# Designing a nanobody against 7-cyano-7-deazaguanine reductase

A protein surface that mixes greasy and charged side chains poses an awkward problem. A binder has to shield the hydrophobic groups from water while leaving each nearby charge either solvated or paired. The site here, a helix bordered by strands and loops, is such a surface, on the NADPH-dependent 7-cyano-7-deazaguanine reductase from the PVC group of bacteria.

Target sequence: MTDETKLTGLTLLKKGETRYPTSPDEAKLETFENANQGRNYWITFKTSEFTSLCPITGQPDFATITIEYIPNKICVESKSLKLYLFSFRQTGTFYEEIVNRIYTDLEKELQPKRLVVNGDFTARGGITSSVKIDSAEA

The binder is a 118-residue nanobody (VHH), with three binding loops, CDR1 to CDR3, on a framework.

Starting design: QVKLEESGGGLVQAGGSLRLSCAASGSTFSIVLMGWFRQAPGKEREFVADIYLEVGITYYADSVKGRFTIYRDNYKNTVYLQMNSLKPEDTAVYYCNAFDLDLFREYWGQGTQVTVSS

Structure prediction before any mutation:
Amino acid sequence: MTDETKLTGLTLLKKGETRYPTSPDEAKLETFENANQGRNYWITFKTSEFTSLCPITGQPDFATITIEYIPNKICVESKSLKLYLFSFRQTGTFYEEIVNRIYTDLEKELQPKRLVVNGDFTARGGITSSVKIDSAEA
Amino acid sequence: QVKLEESGGGLVQAGGSLRLSCAASGSTFSIVLMGWFRQAPGKEREFVADIYLEVGITYYADSVKGRFTIYRDNYKNTVYLQMNSLKPEDTAVYYCNAFDLDLFREYWGQGTQVTVSS
């Protein structure tokens, strides 16, 4: 079978031998230097298209993930962050673990001055759930 | 923009088979995943199967493993769901979906009805 479809424009993936992570353990958060270290400023990433698996039912859980940080020396590269978030799609875990994993991975990689990770999970059985971690509370 | 068109639904007796098709058109270059969800009346939409288009890795809901097979065409713009050993519980509207990694966005089809009679 000829591979005729490729992920192009993604800096983390090679054309022709495309591999994309199927778990966050496989994903690499790439970074670049903060060119504006003389001031504090917020960087926000928000997506309403986040998906993981419910560990009980094996069905998708949908969420809005918001990541806000004040960079110190480095910033996260946005396409690598997309691949990282996409990698949760087949990960069966609870919402608390998802948000804590995202926080832990970003805190470790970026060592930011401030980090806030928020997940708003779509209702299952009429209950919506939110999980928020703010580095100021840690 | 991506447009998804499902076909292949219909009425079938329990134990029978159907094959669903979903064709993606438009700006499909960044579509990395296509799959199927289903929704029965009065129930939440549930995952059925998907396929990572570039590498061909597939995932299935437990309720359909061993009975359903998802696969893609050579150009990876059409996916198929071969549904064997159909049960009345499989009766639902089946929706195709696709994920665009560059836009970080899901697209949905209009749905195709599958009805399995006893």

All structures and effects on binding below are computed predictions, and none has been measured. Numbering is sequential along each chain and follows no antibody scheme. Each step changes the incumbent, the best design so far, and is judged against it.

## 1. F104W

For predicted binding, F104W in CDR3 is very harmful. The binder's F104 lies against the target's K82, L85 and F86 on the helix, and against T47 and E49 beside it. With tryptophan, no reliable bound structure emerges. A spot enclosed by so many neighbours may lack room for a second ring.

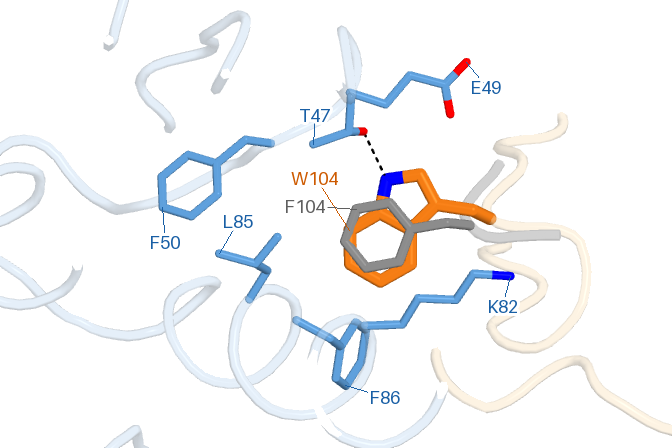
F104W near the target's T47, E49, K82, L85 and F86, with the old side chain gray, the new one orange and target residues blue. These views use one predicted model apiece and draw its polar contacts as dashes; the discussion ignores those that don't recur across predictions.

## 2. D50T and R105Y

With D50T in CDR2 and R105Y in CDR3, the binder's modelled hold stays about the same. Its D50 hydrogen-bonds to the target's Q90, and its R105 grazes the target's E49. Neither replacement keeps a consistent contact. The binder also shifts, and its Y52 leaves the target's T22. The result could reflect two neutral changes or two that cancel, and the incumbent stays.

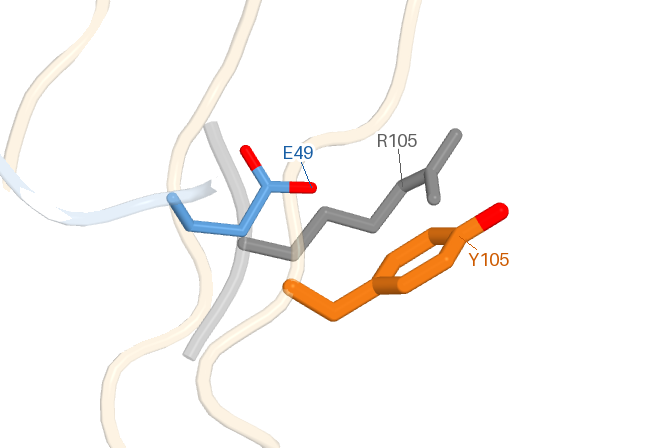
R105Y beside the target's E49.

## 3. F99V

The F99V change in CDR3 is predicted to hurt binding badly. The binder's F99 rests on the target's F86 and R89, a good setting for a flat ring, which can meet both another aromatic and an arginine. Valine leaves the complex without a dependable pose, probably because it is too short to cover that surface.

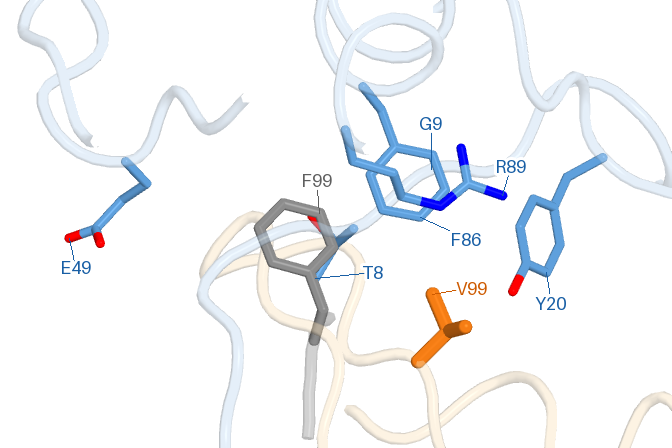
F99V among target residues including Y20, E49, F86 and R89.

## 4. F104Y

The F104Y variant is expected to bind less tightly than the incumbent. Tyrosine keeps the phenylalanine's packing partners and adds a hydrogen bond to the backbone of the target's F86, so the contacts alone do not explain the loss. Stripping water from the hydroxyl and fitting it in may cost more than the bond returns.

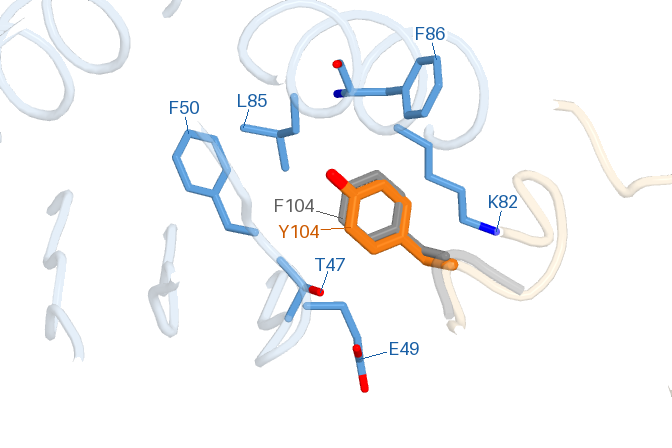
F104Y with the target's T47, E49, K82, L85 and F86.

## 5. Y52R and E106D

If Y52R in CDR2 and E106D in CDR3 are made, the binder is predicted to bind worse. Its Y52 packs against the target's Y20, T22, F86 and Q90. Its E106 forms a salt bridge with the target's R89 and a backbone hydrogen bond to the target's E49, whose negative charge is close to its own. The variant cannot be placed with confidence, and this step does not separate the two changes.

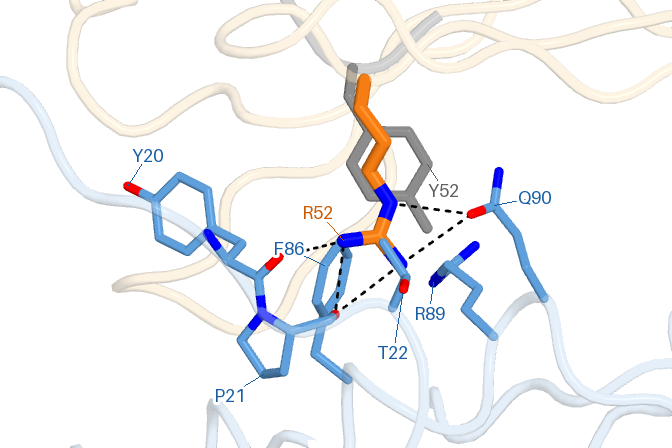
Y52R near the target's Y20, T22, F86, R89 and Q90.

## 6. Y52R and F104Y

For computed binding, Y52R together with F104Y is severely harmful. The pair alters both the CDR2 contact around the target's Q90 and the CDR3 contact along the helix, and no trustworthy pose remains. F104Y alone keeps its pose and costs less in step 4, which suggests that the arginine adds damage.

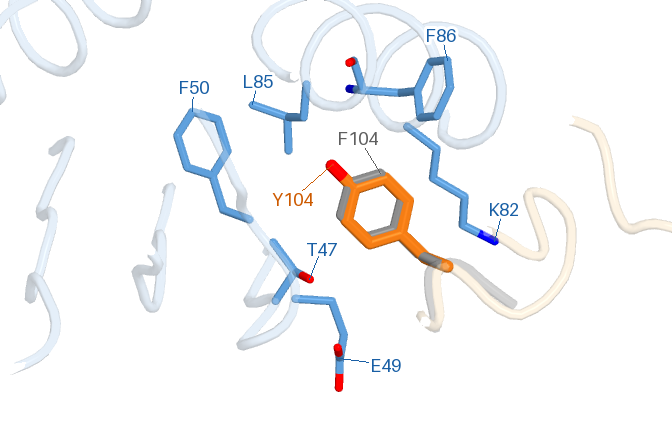
F104Y in the double variant, with the target's T47, E49, K82, L85 and F86.

## 7. V55S and F99W

With V55S in CDR2 and F99W in CDR3, the predicted hold loosens greatly. The binder's V55 only brushes the target's T18, whereas its F99 sits on the target's F86 and R89. The variant has no reliable placement. Crowding by tryptophan is a plausible cause, but the serine's share is unknown.

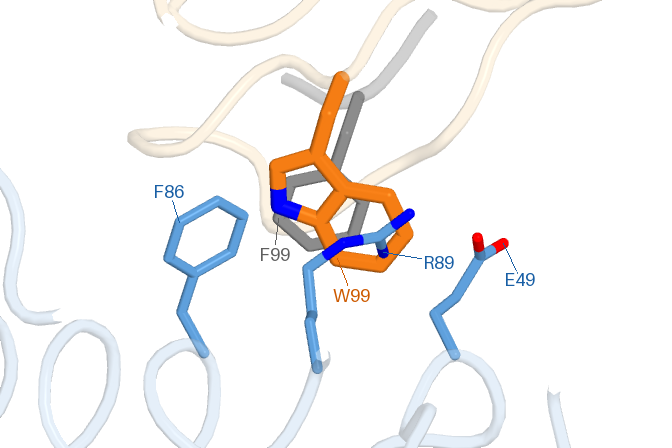
F99W beside the target's E49, F86 and R89.

## 8. F99I

The F99I change hurts modelled binding sharply, and the bound arrangement again becomes uncertain. Isoleucine is larger than valine and thoroughly hydrophobic, but it too branches near the backbone and has no flat face. Greasiness alone seems unable to replace the ring against the target's F86 and R89.

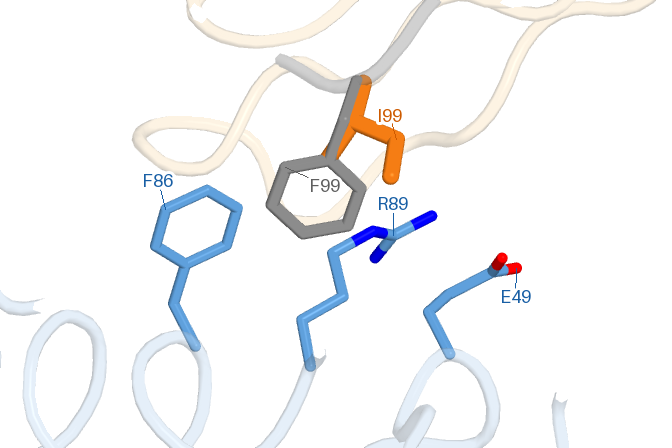
F99I laid onto the earlier design's pose, with the target's E49, F86 and R89.

## 9. R105Y

The R105Y variant is predicted to bind more tightly than the incumbent, and it takes over. Arginine and tyrosine both make only glancing contact with the target's E49, so the contacts offer no explanation. An effect on the shape of CDR3 is possible. Since this change helps alone, D50T appears to cancel the gain in step 2, perhaps by removing the hydrogen bond to the target's Q90.

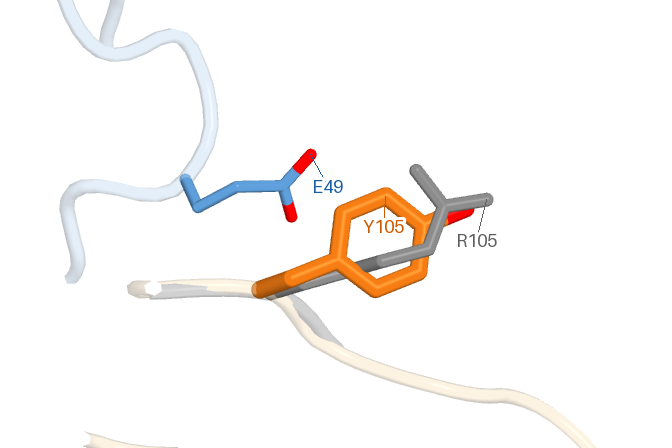
R105Y on its own, next to the target's E49.

## 10. Y52R

If Y52R is made alone, the binder is expected to bind far worse. The incumbent's Y52 lies against the target's T22, F86 and Q90, and with arginine there is no convincing pose. This isolates the change shared by steps 5 and 6. A positive charge may be unwelcome so near the target's hydrophobic F86 and positive R89.

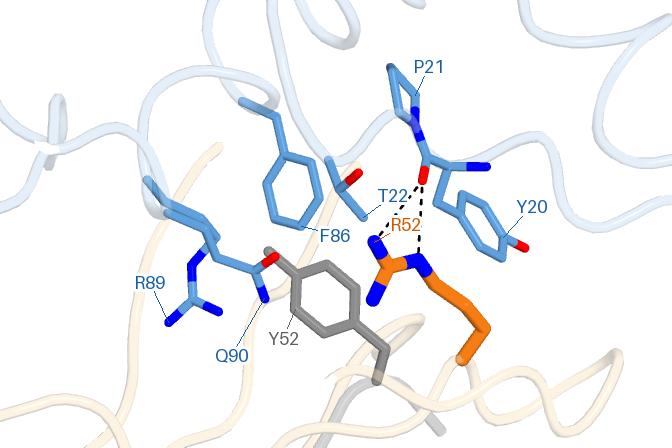
Y52R on its own, near the target's Y20, T22, F86, R89 and Q90.

## 11. E106K

For predicted binding, E106K is beneficial, and it is carried forward. The binder's glutamate pairs with the target's R89 but sits close to the like charge of the target's E49. Lysine packs against E49 and forms a salt bridge with it, turning a likely repulsion into an attraction.

The binder shifts as well. Its D50 takes over the pairing with the target's R89, its F29 gains a backbone hydrogen bond to the target's R19, and its framework F47 reaches the target's F62. Some earlier contacts with the target's T22, Q59 and P60 go. The gain may owe as much to this rearrangement as to the lysine's own bridge.

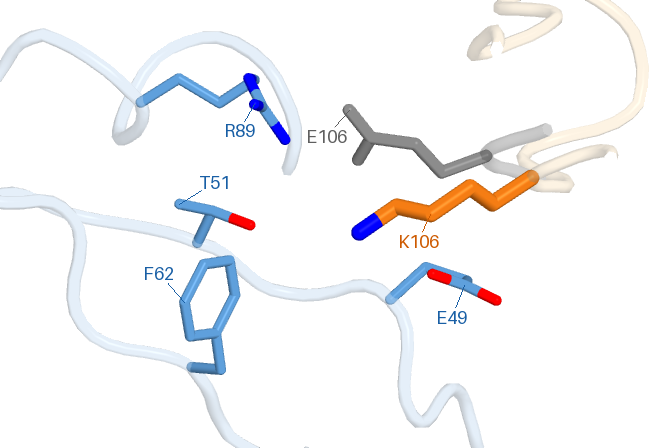
E106K with the target's E49, T51, F62 and R89.

## 12. L101F

With L101F in CDR3, the computed hold loosens considerably. The binder's leucine sits against the target's Y20, L83 and F86. Phenylalanine keeps these and adds the target's K82, but the binder's F29 loses its bond to the target's R19, and its Y52 leaves the target's Q90. The bulkier ring may push the neighbouring loops out of place.

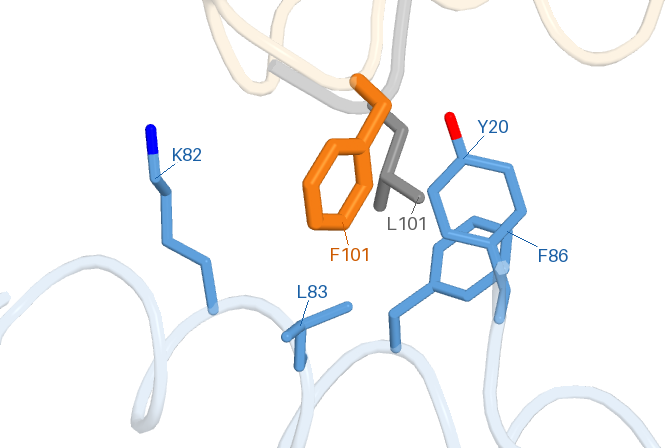
L101F among the target's Y20, K82, L83 and F86.

## 13. F99Y

The F99Y change is predicted to hurt binding. Both rings pack against the target's E49 and F86, and the hydroxyl finds no hydrogen bond to the target. CDR3 picks up contacts with the target's R19 and L83, but in CDR1 the binder's V32 and L33 both come off the target's F86, and L33 also loses the target's R89. Even this small addition seems to disturb the packing around the helix.

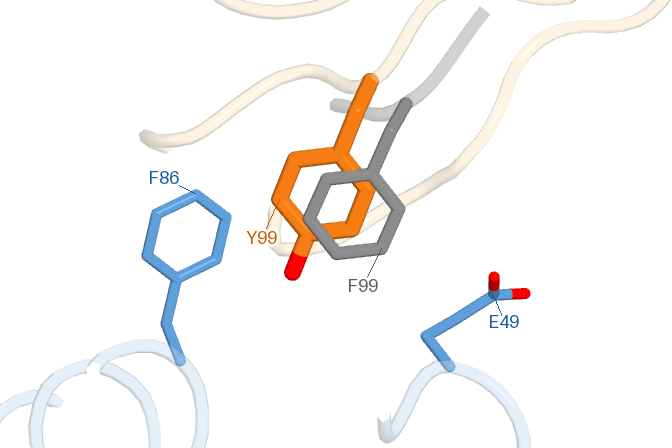
F99Y against the target's E49 and F86.

## 14. F29N and S30R

The variant with F29N and S30R in CDR1 is modelled as binding less tightly than the incumbent. The binder's F29 makes a backbone hydrogen bond to the target's R19, which its S30 just skims. Neither new residue holds a contact, and the backbone bond between the binder's D62 and the target's Q59 also disappears. The loop may change shape, or the two arginines may repel, but the changes are not tested separately.

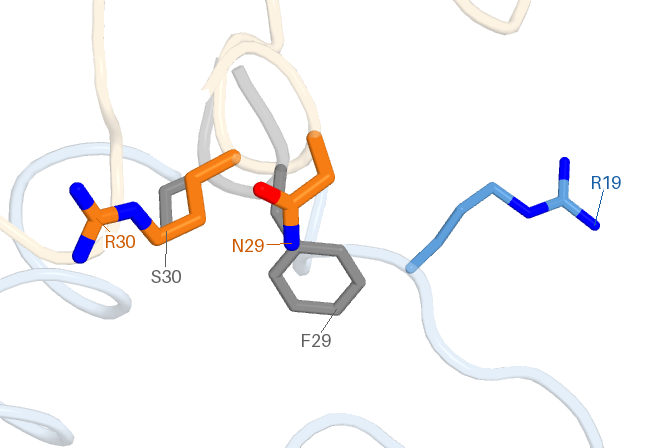
F29N and S30R near the target's R19.

## 15. F104L

If F104L is made, predicted binding is much worse. Leucine touches only the target's K82, giving up T47, E49, L85 and F86. The binder's L33 also loses the target's F86 and R89, and its Y59 loses a hydrogen bond to the target's Q90. With tryptophan and tyrosine faring poorly too, this spot appears to suit the size and shape of a plain phenyl ring.

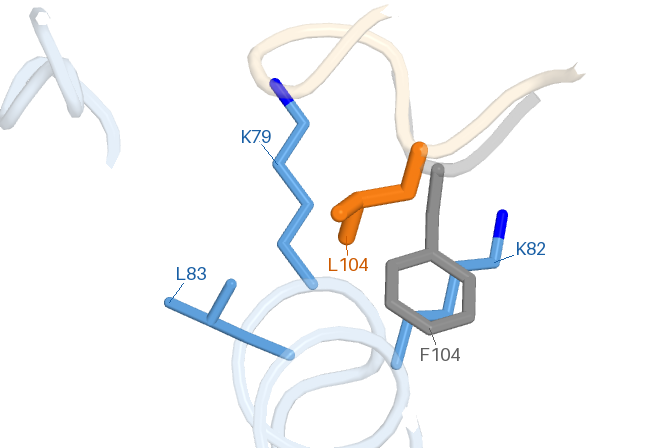
F104L with the old binder laid onto the new pose, showing the target's K79, K82 and L83.

## 16. L33I and Y52L

For expected binding, L33I in CDR1 with Y52L in CDR2 is beneficial, and the pair joins the incumbent. Isoleucine keeps the packing on the target's F86 and R89. The binder's Y52 touches the target's F86, R89 and Q90 and hydrogen-bonds to R89, whereas leucine touches only Q90.

Elsewhere, the binder's E54 gains a hydrogen bond to the backbone of the target's R19, and its Y59 trades a bond to the target's Q90 for packing on R89. Its D62 loses the backbone bond to the target's Q59, and its F99 leaves the target's E49. A smaller, uncharged residue at 52 may let CDR2 settle differently, though neither change can be credited alone.

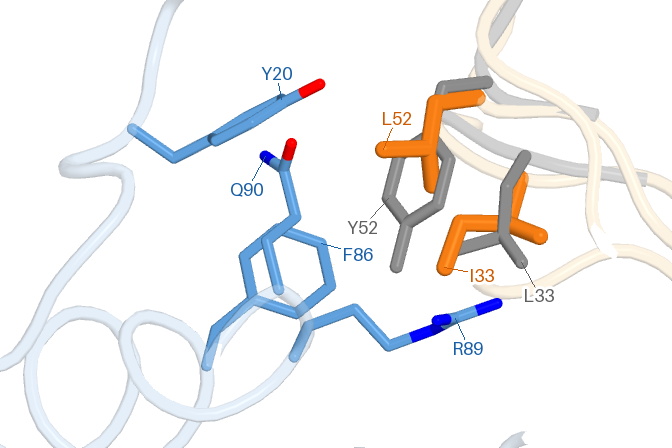
Y52L and L33I with the target's Y20, F86, R89 and Q90.

## 17. D102E and L103Y

With D102E and L103Y in CDR3, the predicted hold is about unchanged, so the incumbent stays. Binder position 102 keeps its hydrogen bond to the target's K82, made through backbone, and position 103 still only grazes that lysine. Neither side chain seems to contribute much, which would explain the tolerance.

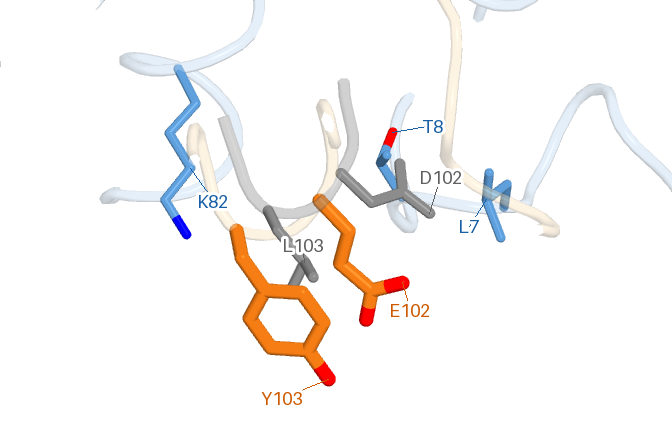
D102E and L103Y near the target's L7, T8 and K82.

## The resulting design

The best design comes from step 16 and carries L33I, Y52L, R105Y and E106K. It is predicted to bind far better than the starting nanobody, with a confidently modelled interface.

Final design: QVKLEESGGGLVQAGGSLRLSCAASGSTFSIVIMGWFRQAPGKEREFVADILLEVGITYYADSVKGRFTIYRDNYKNTVYLQMNSLKPEDTAVYYCNAFDLDLFYKYWGQGTQVTVSS

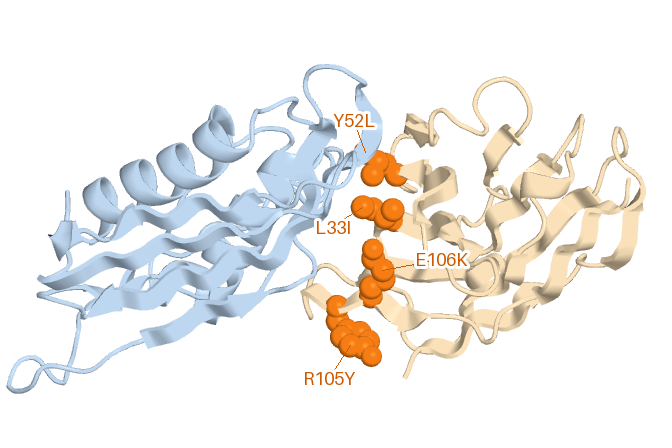
The whole final complex, with the target pale blue, the binder pale orange and the side chains that differ from the start as orange spheres.

## What this target wants from a binder

The predictions favor a close hydrophobic fit around the target's helix, centred on F86, which the binder's V32, I33, F99, L101 and F104 all touch. Phenylalanine is preferred at binder positions 99 and 104, and leucine over phenylalanine at 101. On the neighbouring strands, the binder's framework F37, F47 and CDR2 Y59 cover a patch formed by the target's L53, P60 and F62.

Around this core, the predictions favor acids facing the target's arginines: the binder's D50 pairs with R89 and its E54 with R19. Backbone hydrogen bonds from the binder's F29 and D102 reach the target's R19 and K82. Leucine at 52 is favored together with isoleucine at 33. Tyrosine at 105 and lysine at 106 each help in the models, though neither is among the main contacts of the final complex. Lysine's advantage may lie partly in removing an acid from beside the target's E49.

The models argue against arginine at binder position 52, against smaller aliphatic or larger aromatic residues at 99 and 104, and against the F29N and S30R pair. An extra contact is not enough to justify a change, since F104Y and L101F each add one and both weaken predicted binding.